The target is a DUF3347 domain-containing protein from Bacteroidota.

Target sequence: MKKYIITALFSLFAIASVSAQLKSDAQVSKLYQNYISIKDALASDNADKTSKAATEFIKTASAIDYKILSEGNVNTLKKDATAISNASDIAVQRETFFNLSDNMIALTKQFKISANPVFVQYCPMADGSWLSNEKKIINPYYGSSMLSCGSVKSEIK

Starting minibinder: SEERRRLIREARFMARRIARRSRAFLEIMRFLIESGRYDQARRVYRGFMGLLSYMLYKLEQVLRQI

Here is the predicted structure of the unmutated complex.
């Protein structure tokens, strides 16, 4: 076979593989955007906004292709988001958010969840982590009580 | 039974988590009080008491099933 025909076929295969990964990353990135809305609402001490953001998270999770995220993974995320959505007490929402954050952090190991750097942040007083678009610490577990409690643990590029 | 063993493991996990968070809370409360940061101490106290109350409620629900 002629050299340039083999090279062209190899290039087309590589392009198709990258495109499939980008589509997978985009669906998980939307879920991450909904997660950030939950985090920001918790940081603002706003239980109603938190519930509404969790409802949007559930809608996004329900639409994700099972070939991208297994039904088991999706159901775990939806269980936590449903508990957050149904709660009127911010303490219940915050306690549930620990596990949701841990599962979102685990997703960063398989997917590029944002075009921009994402930061894993940690507060020793909460003994809990979260993801943020910013290096600035805005703590979702304590809100205004200790808004700046924490530090950047790692950066996901 | 397997269900009882699962509940016992869950209760032990919850108890350890409550202990870790409570120790962290006591350390920061001491620091805030010794530093004269009383407004922040009151806010942190209220925030943690809400969290602690729910953690203890969940633990009670598990213990009742054992």

The structures and effects described here all come from a prediction model, not from measurement, and real binding may differ.

We begin with R21Y, using the starting design as the baseline. Arg21, on the binder's first helix, forms a salt bridge with the target's Glu95, rests against its Phe98 and Ala126, and hydrogen-bonds to the Ala126 backbone. The swap comes out far behind in the prediction. The model can no longer place the binder with confidence, so there are no new contacts to read. Tyrosine has neither the charge nor the flexible reach of arginine, and losing both probably removes an anchor.

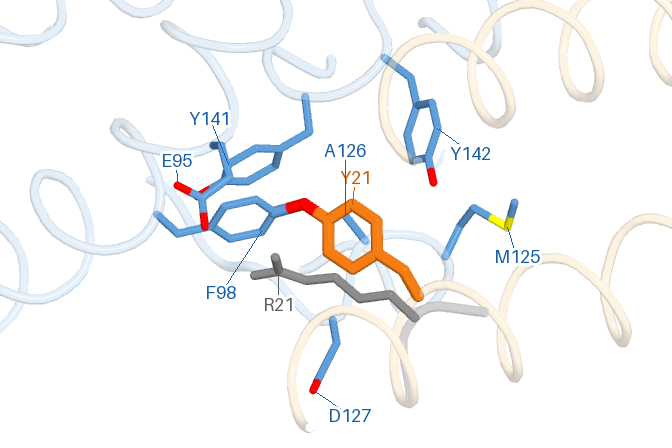
The R21Y swap beside the target's Glu95, Phe98 and Ala126, with the old side chain in gray, the new one in orange and target residues in blue. Each close-up shows one of several predicted models, with close polar atoms joined by dashes; the description keeps to bonds found in a majority of the models.

Next is Y54R, on the second helix, where the binder's Tyr54 lies against the target's Val92 and Glu95. Predicted affinity falls, and again the binder's placement is uncertain. A positive charge near a glutamate may sound attractive, but arginine gives up the broad aromatic face, which is likely what suits the greasy valine and the carbon stem of Glu95.

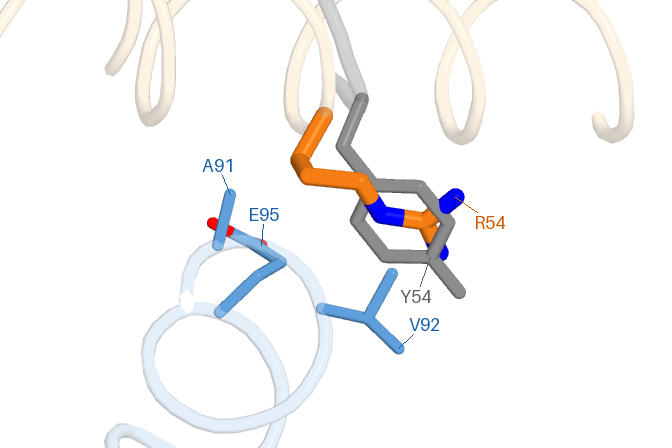
The Y54R swap, with the target's Ala91, Val92 and Glu95.

One turn along that helix, we try K58R. The binder's Lys58 leans on the target's Glu95 and makes a salt bridge with it. Predicted affinity is essentially unchanged, and the baseline keeps its lysine. Arg58 makes no consistent contact with the target, which suggests that this particular salt bridge contributes little.

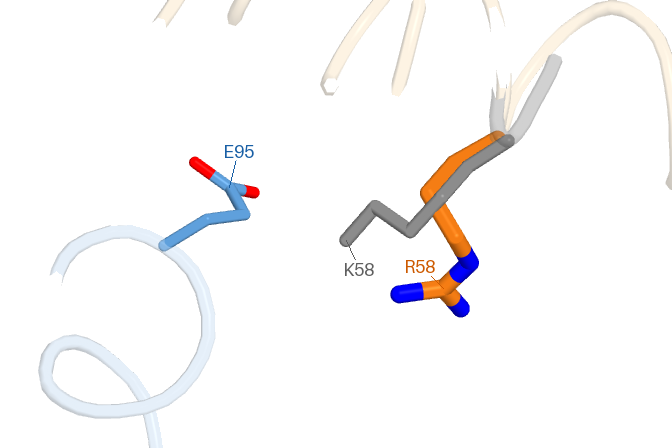
The K58R swap, with the target's Glu95.

Back on the first helix, the step is R17K. The binder's Arg17 only grazes the target's Glu95. The calculation has no real preference between the two, so arginine stays. Lys17 brushes the same glutamate just as lightly, and at the rim of the interface one long, positive side chain can apparently stand in for another.

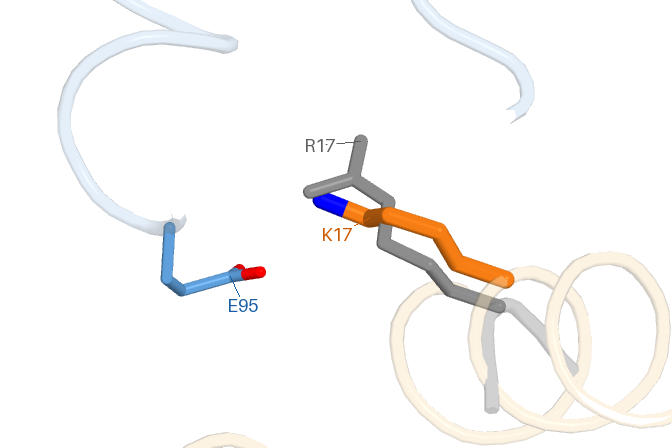
The R17K swap, with the target's Glu95.

Now consider I28A. The binder's Ile28 sits against Met125, in a loop of the target. This swap is predicted to strengthen binding greatly, and it becomes the new baseline. Ala28 still touches Met125, and contacts appear elsewhere: the binder's Phe31 reaches Met125 too, its Val44 meets the target's Tyr142, and its Leu51 meets the target's Phe98. Meanwhile, the binder's Arg21 and Arg43 lose their hydrogen bonds to the target backbone at Ala126 and Ser145, respectively. The likely reading is that isoleucine holds the surfaces apart, while alanine lets both helices settle into better packing. Alanine also suits a helix better than a beta-branched residue does.

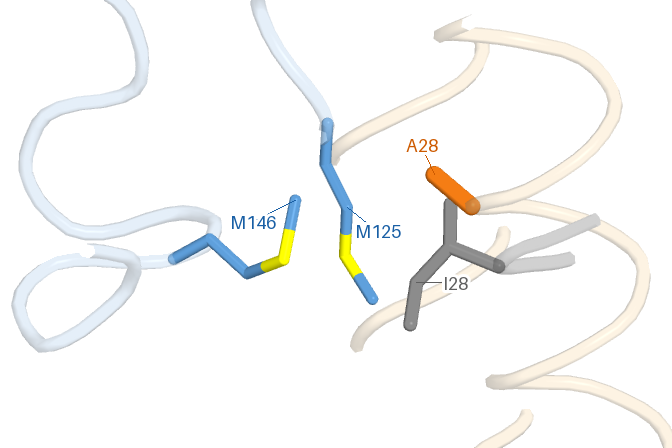
The I28A swap, with the target's Met125 and Met146.

At the same position we try A28L, replacing the methyl group that touches the target's Met125. The calculation disfavors it. Leu28 contacts the target's Met146 as well as Met125, and the binder's Arg21 recovers its hydrogen bond to Ala126, but its Phe31 comes away from Met125. This resembles the arrangement with isoleucine. Leucine is comfortable in helices, so bulk is the more probable trouble, and a side chain that touches more can still leave the whole interface fitting less well.

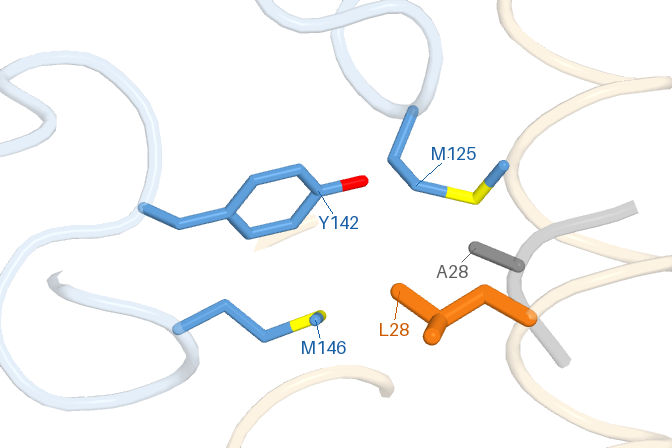
The A28L swap, with the target's Met125, Tyr142 and Met146.

We move to the second helix for L51M. In the baseline, the binder's Leu51 contacts the target's Glu95 and Phe98. Predicted affinity rises sharply, so the baseline now carries I28A+L51M. Met51 leaves Phe98, keeps Glu95, and reaches the target's Ala91, Arg94 and Tyr142. Methionine is unbranched and flexible, which plausibly lets it thread between the target's helix and the loop bearing Tyr142, where forked leucine cannot go. Notice that charged residues such as Arg94 and Glu95 also offer carbon stems for a nonpolar neighbor to lie along.

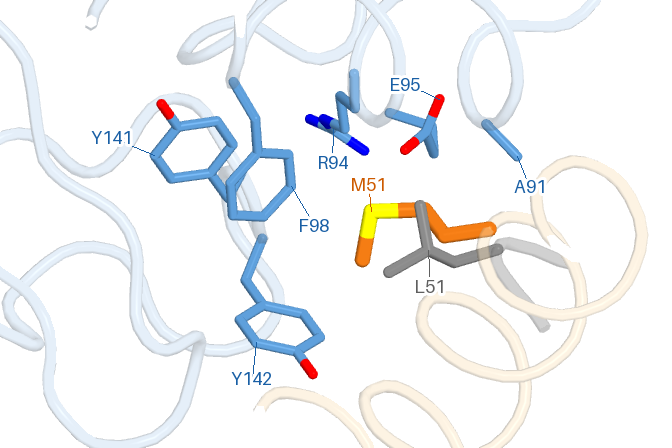
The L51M swap, with the target's Ala91, Arg94, Glu95, Phe98, Tyr141 and Tyr142.

Then comes M51Y, exchanging the side chain that lies among the target's Ala91, Arg94, Glu95 and Tyr142. Predicted affinity is much lower, and methionine stays. The model finds no dependable arrangement for this complex. A wide, rigid ring presumably cannot follow the path that methionine takes, so shape seems to count here as well as nonpolar character.

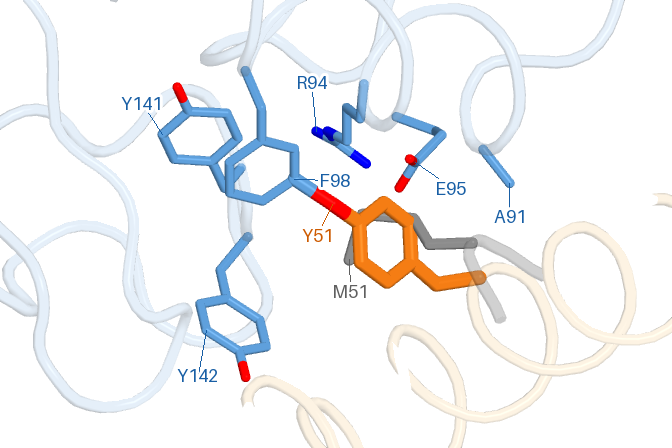
The M51Y swap, with the target's Ala91, Arg94, Glu95, Phe98, Tyr141 and Tyr142.

With R17Q we return to the binder's Arg17 and its glancing contact with the target's Glu95. The swap comes out behind in the prediction. Gln17 has no lasting contact with the target. The binder's Arg20 gains a hydrogen bond to the backbone of the target's Asp127, and its Ala24 meets Ala126, but its Met51 loses Tyr142. Since lysine is tolerated and neutral glutamine is not, positive charge near Glu95 may help even without a close salt bridge.

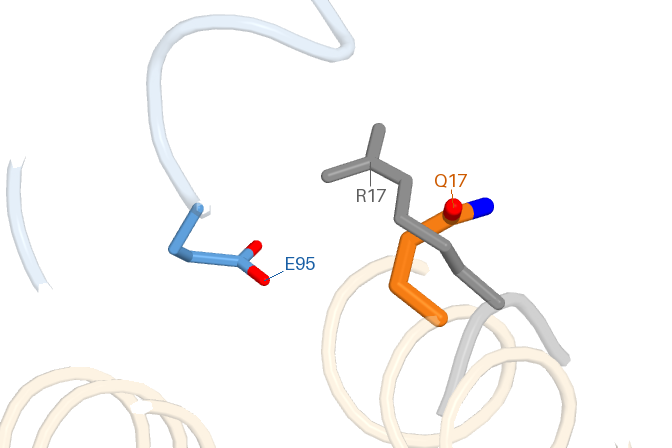
The R17Q swap, with the target's Glu95.

A turn further on is R20K, where the binder's Arg20 forms a salt bridge with the target's Asp127. The two designs come out about level in the prediction, and the baseline stands. Lys20 preserves the salt bridge and also rests against the aspartate. The charge pair seems to work with either basic residue.

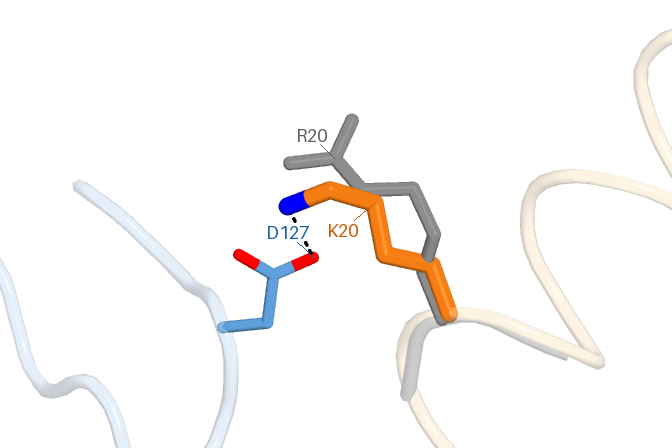
The R20K swap, with the target's Asp127.

Our next step is Y54W, at the binder's tyrosine that covers the target's Val92 and Glu95. Predicted affinity hardly moves, so tyrosine is retained. Trp54 lies against the same residues. Set beside the arginine result, this suggests that an aromatic face is what serves here, with no evident benefit from a larger ring.

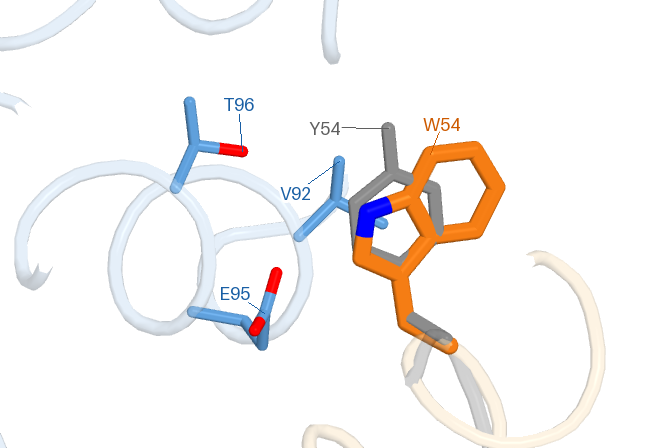
The Y54W swap, with the target's Val92, Glu95 and Thr96.

Now take F25P, in the first helix. The binder's Phe25 makes only faint contact with the target's Met125 and Tyr142. The calculation strongly disfavors the swap. Pro25 does sit against Met125, and the binder's Met51 and Tyr54 pick up the target's Tyr141 and Ala91, respectively. However, the binder's Phe31 loses Met125, its Val44 loses Tyr142, and its Gln40 loses a hydrogen bond to the backbone of the target's Ser145. Proline lacks the backbone hydrogen that a helix needs, so it probably distorts this one and shifts contacts across both. Losing the phenylalanine ring may add to the cost.

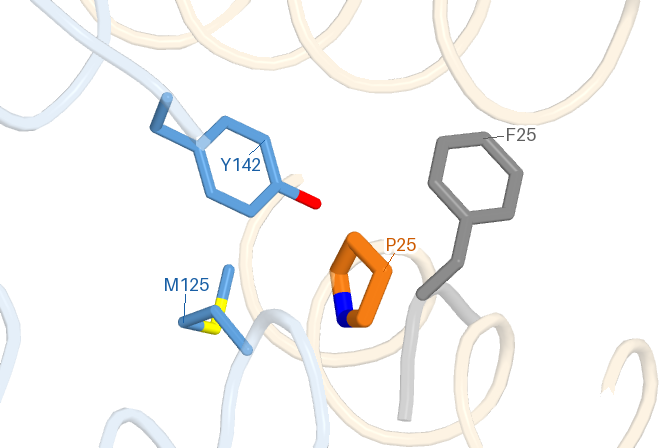
The F25P swap, with the target's Met125 and Tyr142.

Next door is A24I. The binder's Ala24 is another small residue facing the target's Met125. This swap is predicted to weaken binding. Ile24 touches the target's Asp127 as well as Met125, and the binder's Arg20 now leans on Asp127 too, but its Phe31 parts from Met125 and its Val44 from the target's Ser145. As at position 28, added bulk seems to prop the binder away from the loops.

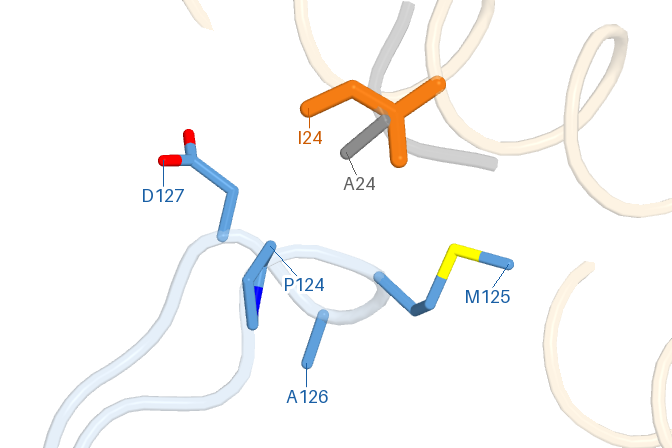
The A24I swap, with the target's Pro124, Met125, Ala126 and Asp127.

We turn to F31L, at the binder's phenylalanine that rests on the target's Met125. The prediction is much the same as for the baseline, which keeps Phe31. Leu31 holds the contact with Met125, so a sizeable nonpolar side chain appears sufficient, aromatic or not.

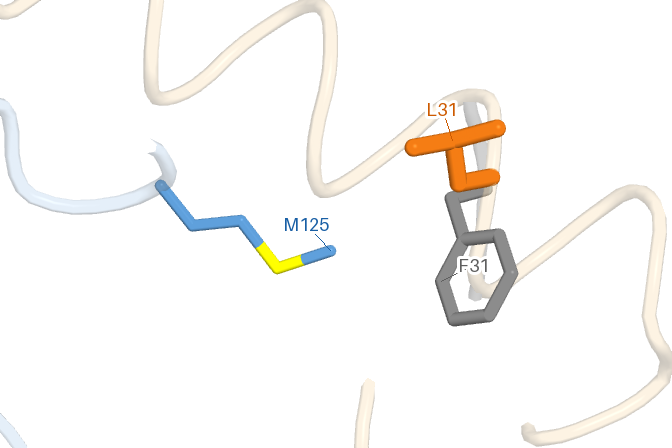
The F31L swap, with the target's Met125.

With A28K we revisit the binder's alanine tucked against the target's Met125. Predicted affinity falls steeply. Lys28 merely skims the target's Met125 and Met146. The binder's Arg17 gains a salt bridge with Glu95, its Arg20 leans on Asp127, and its Arg21 regains the hydrogen bond to Ala126. Against that, Arg21 leaves the target's Phe98, Phe31 leaves Met125, and Gln40 loses its bond to Ser145. Lysine likely combines the problem of size with a charge that is poorly suited to methionine neighbors, and the added polar contacts do not compensate.

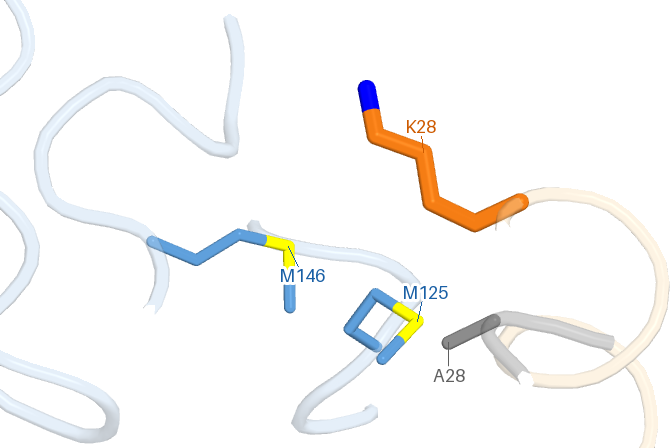
The A28K swap, with the target's Met125 and Met146.

Then we try R21W. In this baseline, the binder's Arg21 pairs its charge with the target's Glu95 and lies against Phe98. The swap comes out a long way behind in the prediction. Trp21 touches both residues and hydrogen-bonds to the backbone of the target's Ala126, but it cannot make the salt bridge. With tyrosine also faring badly, the inference is that aromatic packing does not replace a long, positive side chain here.

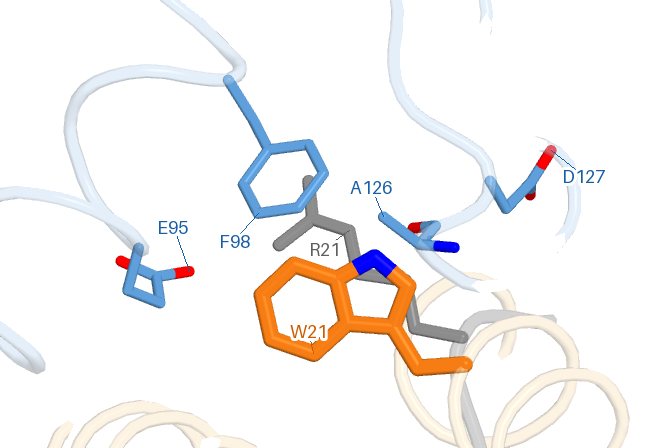
The R21W swap, with the target's Glu95, Phe98, Ala126 and Asp127.

The best design overall is the start with I28A+L51M. Its predicted affinity is far higher than the starting design's, and its interface is modelled with confidence.

Final sequence: SEERRRLIREARFMARRIARRSRAFLEAMRFLIESGRYDQARRVYRGFMGMLSYMLYKLEQVLRQI

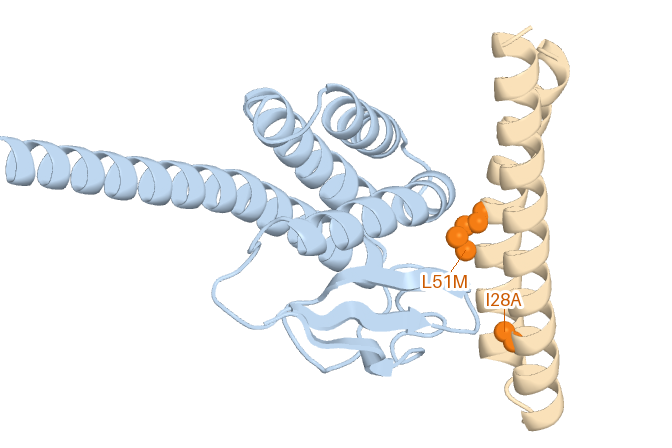
The whole final complex, with the target in pale blue, the binder in pale orange and the side chains changed by I28A+L51M as orange spheres.

So what does this target want from a binder? Around its Met125, the predictions favor a close, nonpolar fit, with alanine at binder positions 24 and 28 and a larger residue, phenylalanine or leucine, at 31. Between the target's Glu95 helix and its Tyr142, they favor slender methionine at binder position 51, with tyrosine or tryptophan at 54 to cover the target's Val92.

They also favor positive charge facing the target's acids: arginine at binder position 21 for Glu95, and arginine or lysine at 17 near Glu95 and at 20 for Asp127. The salt bridge from position 58 appears less important. The binder's Gln40, Arg43 and Val44 meet the loop carrying the target's Ser145, and its Met55 touches Glu95, but these positions are untested.

The calculation disfavors bulk at binder positions 24 and 28, especially lysine at 28, as well as aromatic rings at 21, tyrosine at 51, arginine at 54, neutral glutamine at 17 and proline within the first helix. Above all, the predictions favor side chains that let both helices sit snugly on the target, even at the price of a hydrogen bond.